# Antibody Fv designs against a Tsukamurella LppP/LprE family lipoprotein

Target, an LppP/LprE family lipoprotein from Tsukamurella: MGGSVDCTLNWVALGIHGTVSSPRQVLLFDHRKFAGTPTKKANAYTSVVGSSGPGQITVRFKWLAPSDPNAAPSGRADVRFQLMPQSPPRPLDPIPAPVAD

Starting Fv, numbered sequentially along each chain: VH: EVQLQESGPSLVKPSQTLSLTCSVTGDSVTSGFWSWIRKFPGNKLEYMGYIYITGYIYYHPSLKSRISITRDTSKNQYYLQLNSVTTEDTATYYCASDFGAVWGAGTTVTVSS VL: DIVLTQSPATLSVTPGDSVSLSCRASQSVIDILHWYQQKSHESPRLLIKYASTRASGIPSRFSGSGSGTDFTLSINSVETEDFGMYFCQQDYDQPYTFGGGTKLEIK

The two are predicted to dock like this:
Amino acid sequence: MGGSVDCTLNWVALGIHGTVSSPRQVLLFDHRKFAGTPTKKANAYTSVVGSSGPGQITVRFKWLAPSDPNAAPSGRADVRFQLMPQSPPRPLDPIPAPVAD
Amino acid sequence: EVQLQESGPSLVKPSQTLSLTCSVTGDSVTSGFWSWIRKFPGNKLEYMGYIYITGYIYYHPSLKSRISITRDTSKNQYYLQLNSVTTEDTATYYCASDFGAVWGAGTTVTVSS
Amino acid sequence: DIVLTQSPATLSVTPGDSVSLSCRASQSVIDILHWYQQKSHESPRLLIKYASTRASGIPSRFSGSGSGTDFTLSINSVETEDFGMYFCQQDYDQPYTFGGGTKLEIK
């Protein structure tokens, strides 16, 4: 678990232990209130890699390209999420199609 | 290259429903934000609403009782419905992606008897 | 509602001049403020997103700055194709709003 540098956008990662390819989901919180998830579906290899400012976290998505072994996904994108006053946290970067809902 | 094109009637009678279609090429409507924005005579712009990839929908509060934004992923299209129109809804209607990164050409809709 | 106030309403300039357009928000929008250009008979075009990031394909003579409530669009050495309307827009807090625009016109 963790949060943005100002502790306003917080997160908990959930997944089934045992394999790297198991689905994961990140739960997002406005302070302590549940505020949604980065994508509707859970995606394998998903992690939170940092915070670049107040109310902002970076979620790293990875996915298997054709021919990738399960341990070595070659697809990768970092997407920043920004806490918003009246809406779910906003992606500031494009969510790649392979991990989109 | 993402392209957006509006289609629908250019004339609608008061009290009817305005229905517009945005056809999207070069990207999937399941990815990103898909918006409707209108420009009134007199150069005022209004952000009407959007639909996001998670299914979250924003509507401008003044339109909330009569607006609907939906999408059809099989046709790669998204739609505007605006119920109970009046002459004050006369405007040029634009579809736009990613909060205005790409705009359609716009379609002028006149509400008149 | 967050009101975006653009000034001046009209700028009359000669090609080659450098100009700055102001957008002031009634409340902080942090940096979630965008600039659009609309020429006569065209659709709006995104110039600057998130206060300072130039959109794809936009010439380097356009730049944006500011955060919070006070934002500036700068055009270094205005070209003839730059004349038209300029709008700022915030989508930080609902309802999402546009400024009233600045008209850039030839002197």
């Amino acid at each position: 678990m963790g949060g943005s540098v100002d502790c306003t956008l917080n997160w908990v990662a959930l997944g089934i232990h045992g394999t790297v390819s198991s689905p994961r989901q990140v739960l997002l919180f406005d302070h302590r209130k549940f505020a949604g998830t980065p994508t509707k579906k859970a995606n394998a290899y998903t992690s939170v890699v940092g915070s670049s400012g107040p109310g902002q976290i970076t979620v790293r998505f990875k996915w298997l390209a054709p021919s990738d072994p399960n341990a070595a996904p070659s697809g990768r994108a970092d997407v920043r999420f920004q806490l918003m006053p009246q809406s779910p946290p906003r992606p500031l970067d494009p969510i790649p199609a392979p991990v989109a809902d | 290259e993402v392209q957006l094109q509006e289609s629908g009637p250019s004339l609608v009678k008061p009290s009817q429903t305005l229905s517009l279609t945005c056809s999207v090429t070069g990207d999937s409507v399941t990815s990103g934000f898909w918006s409707w924005i209108r420009k009134f005579p007199g150069n005022k712009l209004e952000y009407m609403g959007y639909i996001y990839i998670t299914g979250y929908i924003y509507y401008h509060p003044s339109l909330k009782s009569r607006i609907s934004i939906t999408r059809d992923t099989s046709k790669n299209q998204y739609y505007l419905q605006l119920n109970s129109v009046t002459t004050e809804d006369t405007a040029t209607y634009y579809c736009a992606s990613d909060f205005g990164a790409v705009w359609g050409a716009g379609t002028t809709v006149t509400v008149s008897s | 509602d967050i009101v975006l106030t653009q000034s001046p309403a009209t700028l009359s300039v000669t090609p080659g001049d450098s100009v700055s357009l102001s957008c002031r928000a009634s409340q902080s929008v942090i940096d979630i403020l965008h600039w659009y250009q609309q020429k006569s008979h065209e659709s709006p075009r995104l110039l600057i997103k998130y206060a300072s990031t130039r959109a794809s394909g936009i010439p380097s003579r356009f730049s944006g700055s500011g955060s919070g409530t006070d934002f500036t669009l700068s055009i270094n050495s205005v070209e003839t194709e730059d004349f038209g309307m300029y709008f700022c827009q915030q989508d930080y807090d609902q309802p999402y709003t546009f400024g009233g625009g600045t008209k850039l016109e030839i002197k």

All structures and binding effects described here are predicted by computation, not measured in a laboratory.

## 1. Light-chain position 92

The first design puts asparagine in place of light-chain Tyr92, a CDR-L3 residue resting against target Met84 and Pro85. The swap is predicted to be very harmful, and the starting design remains the running best. No reliable binding arrangement emerges, probably because a small polar amide cannot cover this nonpolar patch as a ring does.

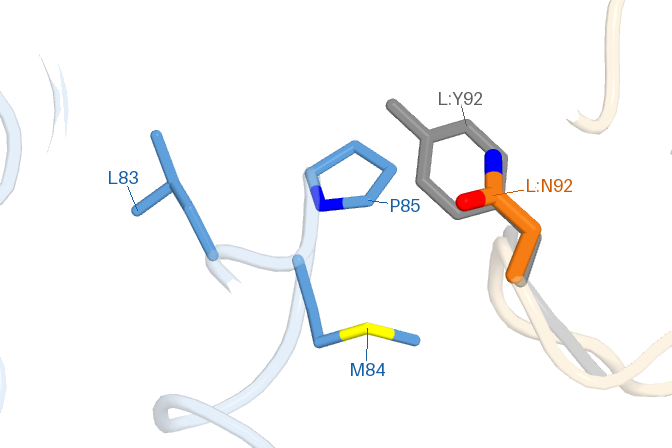
Asparagine in place of light-chain Tyr92, overlaid on the earlier pose near target Met84 and Pro85, with the old side chain gray, the new one orange and target residues blue. Dashes in these pictures mark polar contacts in a single prediction; some don't hold up in repeat predictions, and the text doesn't count them.

## 2. Heavy-chain position 53 and light-chain position 50

Histidine goes in place of heavy-chain Ile53 (CDR-H2), which grazes target Ile95, Ala100 and Asp101, and phenylalanine in place of light-chain Tyr50 (CDR-L2), which lies against target Leu92. This design is predicted to bind far more weakly and is dropped. Its placement is uncertain, and either added polarity near Ile95 or the missing tyrosine hydroxyl could be responsible.

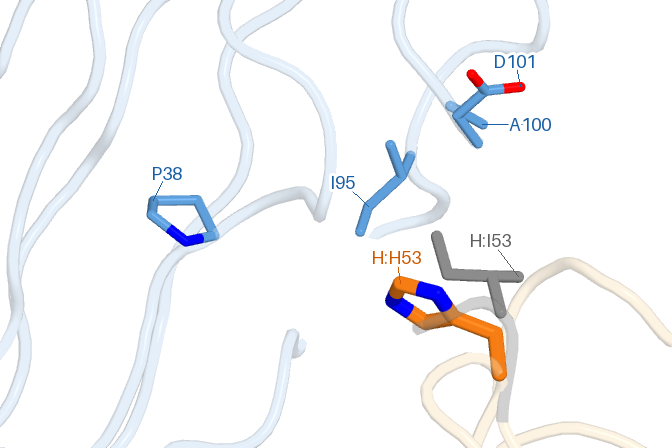
Histidine in place of heavy-chain Ile53, with target Pro38, Ile95, Ala100 and Asp101.

## 3. Light-chain position 91

Light-chain Asp91 in CDR-L3 holds target Arg90 through a salt bridge and a backbone hydrogen bond. Glutamine in place of Asp91 is predicted to diminish binding sharply and is not kept. The complex cannot be modelled with confidence, which suggests that the starting interface leans heavily on the charge pair.

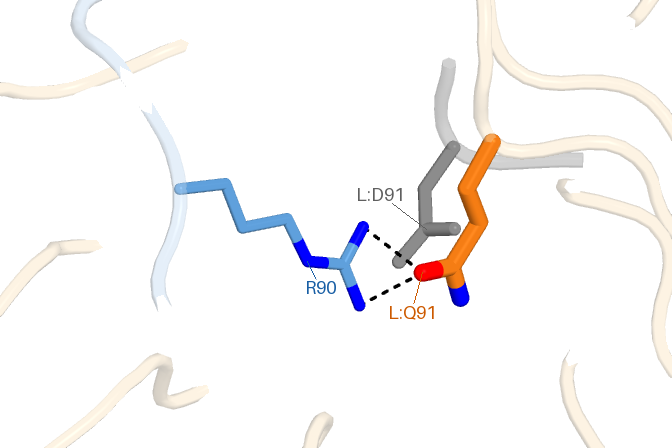
Glutamine in place of light-chain Asp91, with target Arg90.

## 4. Heavy-chain positions 53 and 56

This CDR-H2 design has tyrosine in place of heavy-chain Ile53, which skims target Ile95, Ala100 and Asp101, and methionine in place of heavy-chain Tyr56, which sits against target Ser87 and Pro88. It is predicted to bind more tightly and becomes the running best.

Tyr53 settles against Ile95 and Ala100, while Met56 makes no lasting contact. Light-chain Ile32 now reaches target Leu92, and light-chain Tyr50 hydrogen-bonds to the Leu92 backbone. The larger ring at 53 plausibly fills a gap, although the effects of the two swaps cannot be separated.

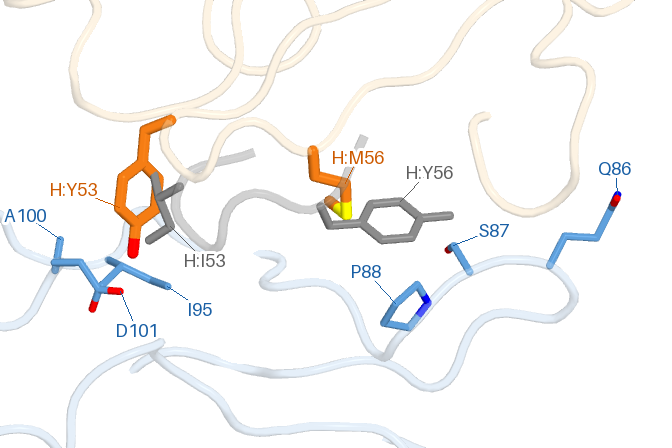
Tyrosine in place of heavy-chain Ile53 and methionine in place of heavy-chain Tyr56, with target Ser87, Pro88, Ile95 and Ala100.

## 5. Heavy-chain position 54 and light-chain position 50

Asparagine in place of heavy-chain Thr54, a CDR-H2 residue touching target Lys40, accompanies phenylalanine in place of light-chain Tyr50, which contacts target Leu92 and hydrogen-bonds to its backbone. By the score, the pair is far inferior and is discarded. No dependable pose results. Phenylalanine lacks a hydroxyl to donate that bond and also appears in design 2, making it a suspect, though it is never tested alone.

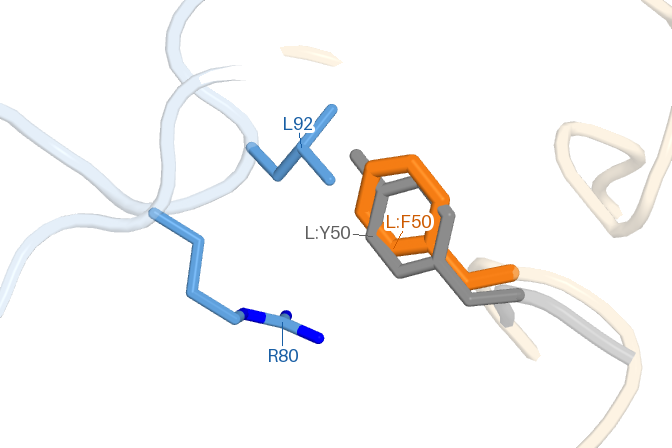
Phenylalanine in place of light-chain Tyr50, with target Arg80 and Leu92.

## 6. Heavy-chain position 29 and light-chain position 30

Isoleucine goes in place of heavy-chain Val29 (CDR-H1), which has no regular target contact, and serine in place of light-chain Ile30 (CDR-L1), which leans on target Gln82. The combination is predicted to be harmful, so design 4 stays. Neither new residue engages the target, and light-chain Ile32 picks up Gln82. Serine is probably too small to supply the lost packing.

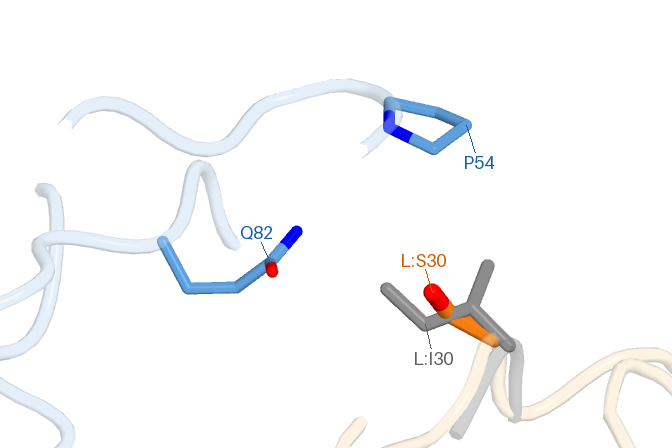
Serine in place of light-chain Ile30, with target Pro54 and Gln82.

## 7. Heavy-chain position 53 and light-chain position 94

Here glutamine stands in place of heavy-chain Tyr53, which covers target Ile95 and Ala100. Leucine stands in place of light-chain Gln94 (CDR-L3), which contacts target Gln86 and forms a backbone hydrogen bond with it. Much weaker binding is predicted, and neither swap is retained. The binding geometry is unresolved. Both sites may be mismatched, with an amide facing nonpolar residues and a hydrocarbon facing a polar one.

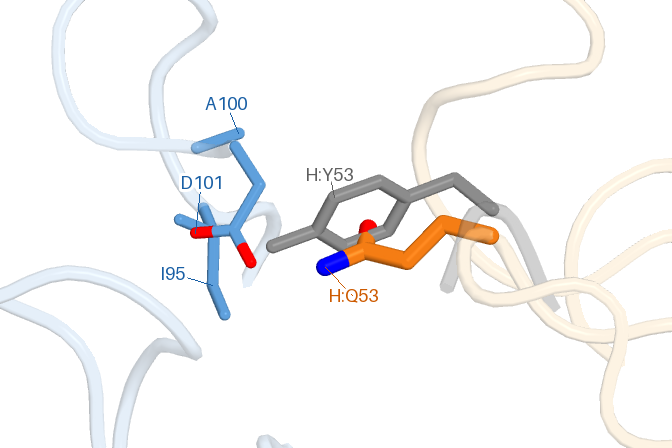
Glutamine in place of heavy-chain Tyr53, overlaid on the earlier pose near target Ile95, Ala100 and Asp101.

## 8. Heavy-chain position 53 and light-chain position 30

Valine in place of heavy-chain Tyr53, the partner of target Ile95 and Ala100, is paired with methionine in place of light-chain Ile30, the partner of target Gln82. These swaps are predicted to diminish binding greatly and are set aside.

Val53 reaches only Ile95, and Met30 merely brushes target Pro54 and Gln82. Light-chain Ile32 leaves target Leu92, and light-chain Gln94 loses its backbone hydrogen bond to target Gln86. Valine seems too short, but methionine may share the blame.

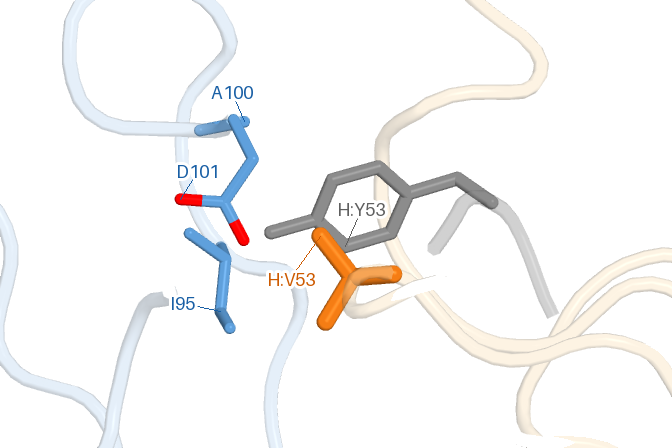
Valine in place of heavy-chain Tyr53, with target Ile95, Ala100 and Asp101.

## 9. Heavy-chain position 99 and light-chain position 32

Heavy-chain Phe99 (CDR-H3) lies against target Arg90, and light-chain Ile32 (CDR-L1) against target Leu92. With histidine in place of Phe99 and glycine in place of Ile32, the design is far inferior by the score and goes no further. It has no trustworthy docked position. Both swaps remove hydrophobic surface, and histidine is probably a poorer partner than phenylalanine for a positively charged arginine.

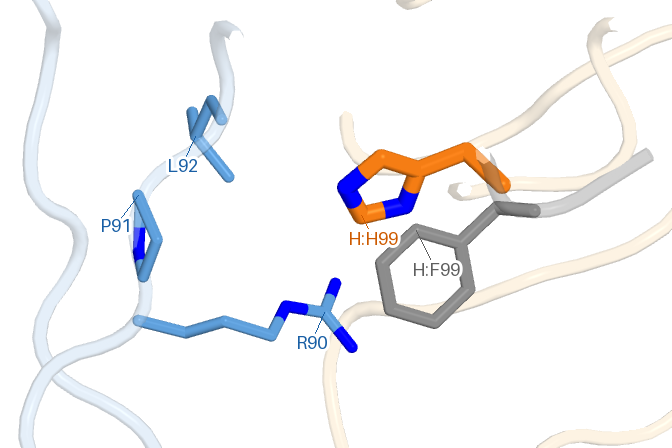
Histidine in place of heavy-chain Phe99, overlaid on the earlier pose near target Arg90, Pro91 and Leu92.

## 10. Heavy-chain position 29 and light-chain position 32

This design combines isoleucine in place of heavy-chain Val29, which is clear of the target, with phenylalanine in place of light-chain Ile32, which meets target Leu92. It is predicted to bind much more weakly, leaving the running best unchanged.

Ile29 stays out of contact, while Phe32 touches target Gln82, Met84 and Leu92, and the pose shifts. Heavy-chain Tyr52 gains target Pro88, and heavy-chain Tyr53 trades target Ala100 for Pro38 and Thr39. Heavy-chain Phe33 loses target Pro91, and light-chain Ile30 loses Gln82. The bulky ring may make its contacts by displacing better ones.

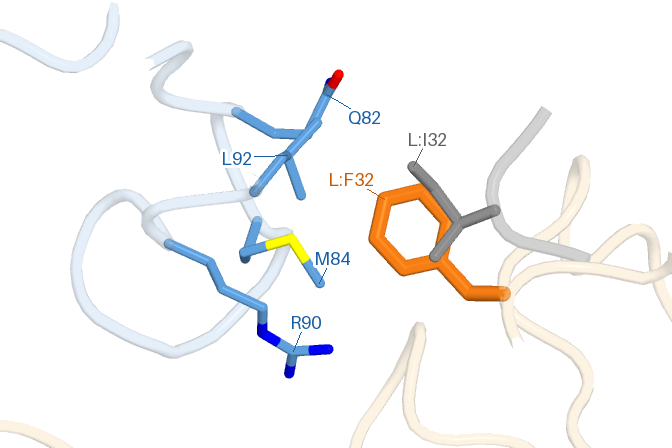
Phenylalanine in place of light-chain Ile32, with target Gln82, Met84, Arg90 and Leu92.

## 11. Heavy-chain position 33

Tyrosine goes in place of heavy-chain Phe33, a CDR-H1 residue seated on target Arg90 and Pro91. The added hydroxyl is predicted to be harmful, and phenylalanine stays. Tyr33 only grazes Arg90, while heavy-chain Tyr53 loses target Ala100 and light-chain Ile32 loses target Leu92. The site appears too snug for an extra polar group.

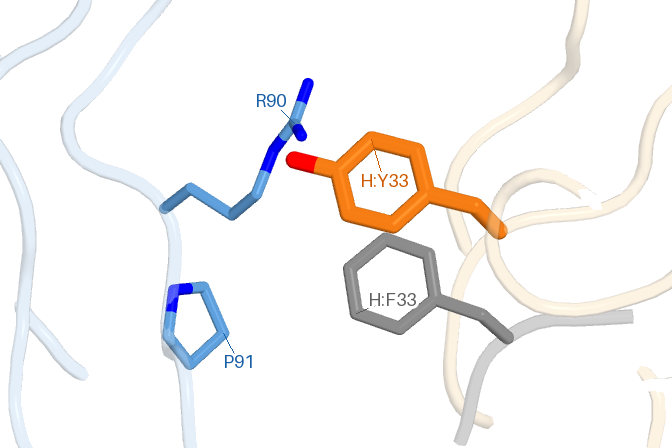
Tyrosine in place of heavy-chain Phe33, with target Arg90 and Pro91.

## 12. Light-chain position 93

Light-chain Asp93 in CDR-L3 touches target Pro85 and hydrogen-bonds to target Gln86. Tyrosine in place of Asp93 is predicted to boost binding and joins the running best. Tyr93 keeps the Pro85 contact, although the hydrogen bond disappears and light-chain Ile32 leaves target Leu92. Contacts alone do not explain the gain, but an aromatic face probably suits proline better than a carboxylate, which is costly to strip of water.

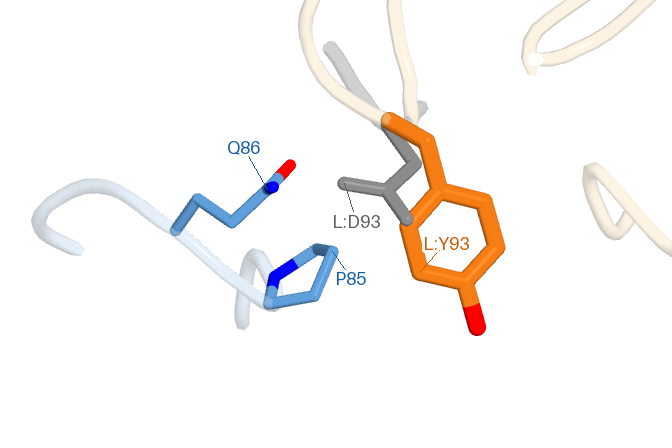
Tyrosine in place of light-chain Asp93, with target Pro85 and Gln86.

## 13. Heavy-chain positions 29 and 54

Isoleucine in place of heavy-chain Val29, still without a target partner, comes with tyrosine in place of heavy-chain Thr54, now only just in reach of target Lys40. The design is superior by the score, and both swaps carry forward.

Tyr54 lies along target Thr39 and Lys40 and hydrogen-bonds to target Thr37, whereas Ile29 makes no steady contact. The tyrosine's reach and hydroxyl offer the likelier explanation, though an indirect contribution from Ile29 cannot be excluded.

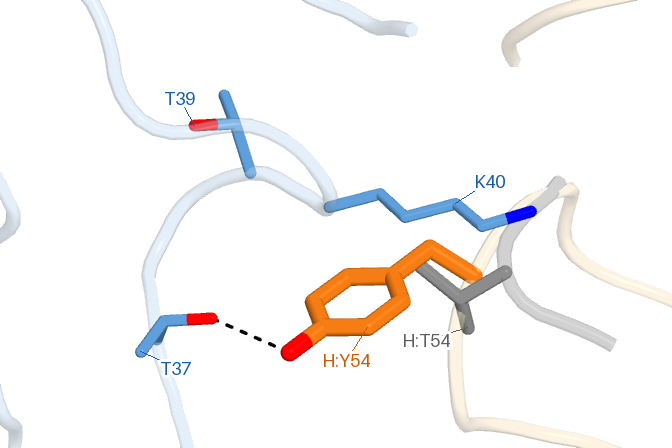
Tyrosine in place of heavy-chain Thr54, with target Thr37, Thr39 and Lys40.

## 14. Light-chain position 96

Alanine goes in place of light-chain Tyr96, a CDR-L3 residue that hydrogen-bonds to target Arg90 in the running best. The design is predicted to bind more weakly and is not adopted.

Ala96 falls short of the target, and light-chain Asp91 loses its packing against Arg90. Heavy-chain Tyr53 and Tyr54 also rearrange their hydrogen bonds, with Tyr53 leaving the backbone of target Lys40 and Ala100 for that of Pro38. Tyr96 likely helps hold the arginine in position.

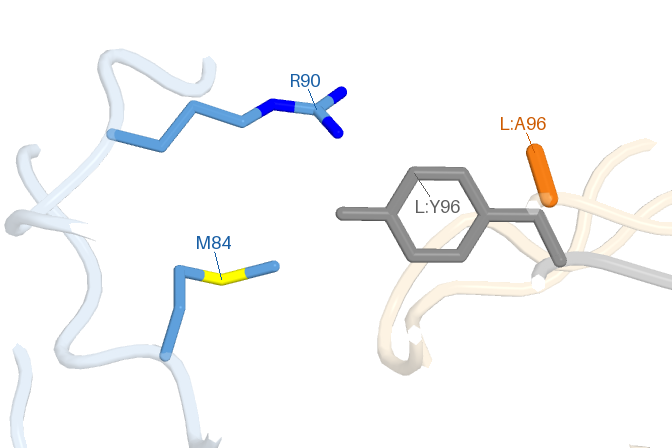
Alanine in place of light-chain Tyr96, with target Met84 and Arg90.

## 15. Light-chain position 91

Glutamine again goes in place of light-chain Asp91, which now engages target Arg90 by packing, a salt bridge and a backbone hydrogen bond. This time the swap is predicted to be roughly harmless, but without a gain design 13 remains the running best.

Gln91 touches and hydrogen-bonds to Arg90, while light-chain Tyr96 loses its bond to Arg90 and light-chain Gln94 its bond to the backbone of target Gln86. The contrast with design 3 suggests that the intervening swaps make the interface less dependent on the salt bridge.

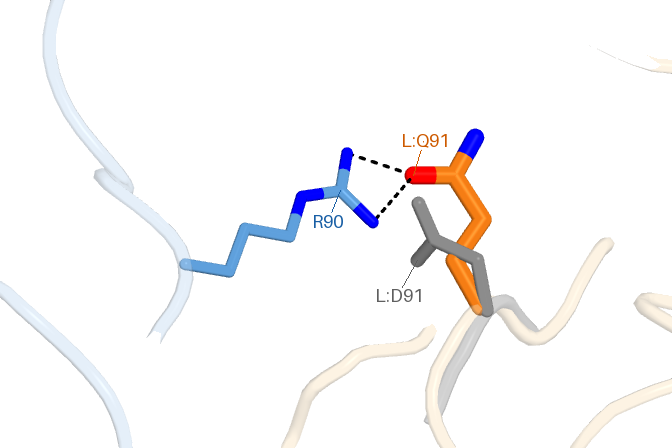
Glutamine in place of light-chain Asp91, with target Arg90.

## The overall best design

Design 13 is the best overall, with a confidently modelled interface, and is predicted to bind far more tightly than the start. It carries heavy-chain Ile29, Tyr53, Tyr54 and Met56, and light-chain Tyr93.

Its sequence: VH: EVQLQESGPSLVKPSQTLSLTCSVTGDSITSGFWSWIRKFPGNKLEYMGYIYYYGMIYYHPSLKSRISITRDTSKNQYYLQLNSVTTEDTATYYCASDFGAVWGAGTTVTVSS VL: DIVLTQSPATLSVTPGDSVSLSCRASQSVIDILHWYQQKSHESPRLLIKYASTRASGIPSRFSGSGSGTDFTLSINSVETEDFGMYFCQQDYYQPYTFGGGTKLEIK

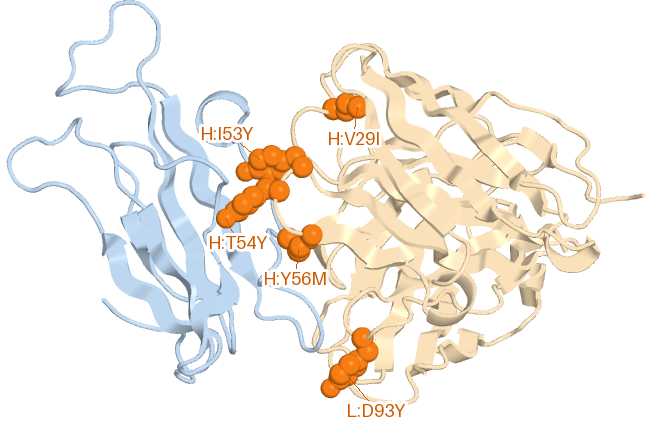
The whole final complex, with the target pale blue, the binder pale orange and side chains that differ from the start as orange spheres.

## What the predictions favor for this target

The predictions favor aromatic side chains along the target's proline-rich loop from Met84 to Ile95, with Arg90 at the center. Heavy-chain Phe33 covers Arg90 and Pro91, heavy-chain Tyr52 meets Pro91, and heavy-chain Phe99 spans Pro91 to Pro94. Light-chain Tyr96 hydrogen-bonds to Arg90, and light-chain Asp91 supplies the opposite charge, with glutamine tolerated only in the improved interface.

On one flank, light-chain Tyr92 and Tyr93 cover target Met84 and Pro85, beside polar light-chain Gln94 on target Gln86. On the other, heavy-chain Tyr53 and Tyr54 offer rings and hydrogen bonds to target Thr37, Thr39, Lys40 and Ala100. Light-chain Tyr50 does likewise for target Leu92.

Single swaps argue against shrinking light-chain Tyr92 or Tyr96 and against adding a hydroxyl to heavy-chain Phe33. Paired swaps caution, less conclusively, against removing the light-chain Tyr50 hydroxyl, placing smaller residues at heavy-chain 53 or 99, or replacing light-chain Ile30, Ile32 or Gln94.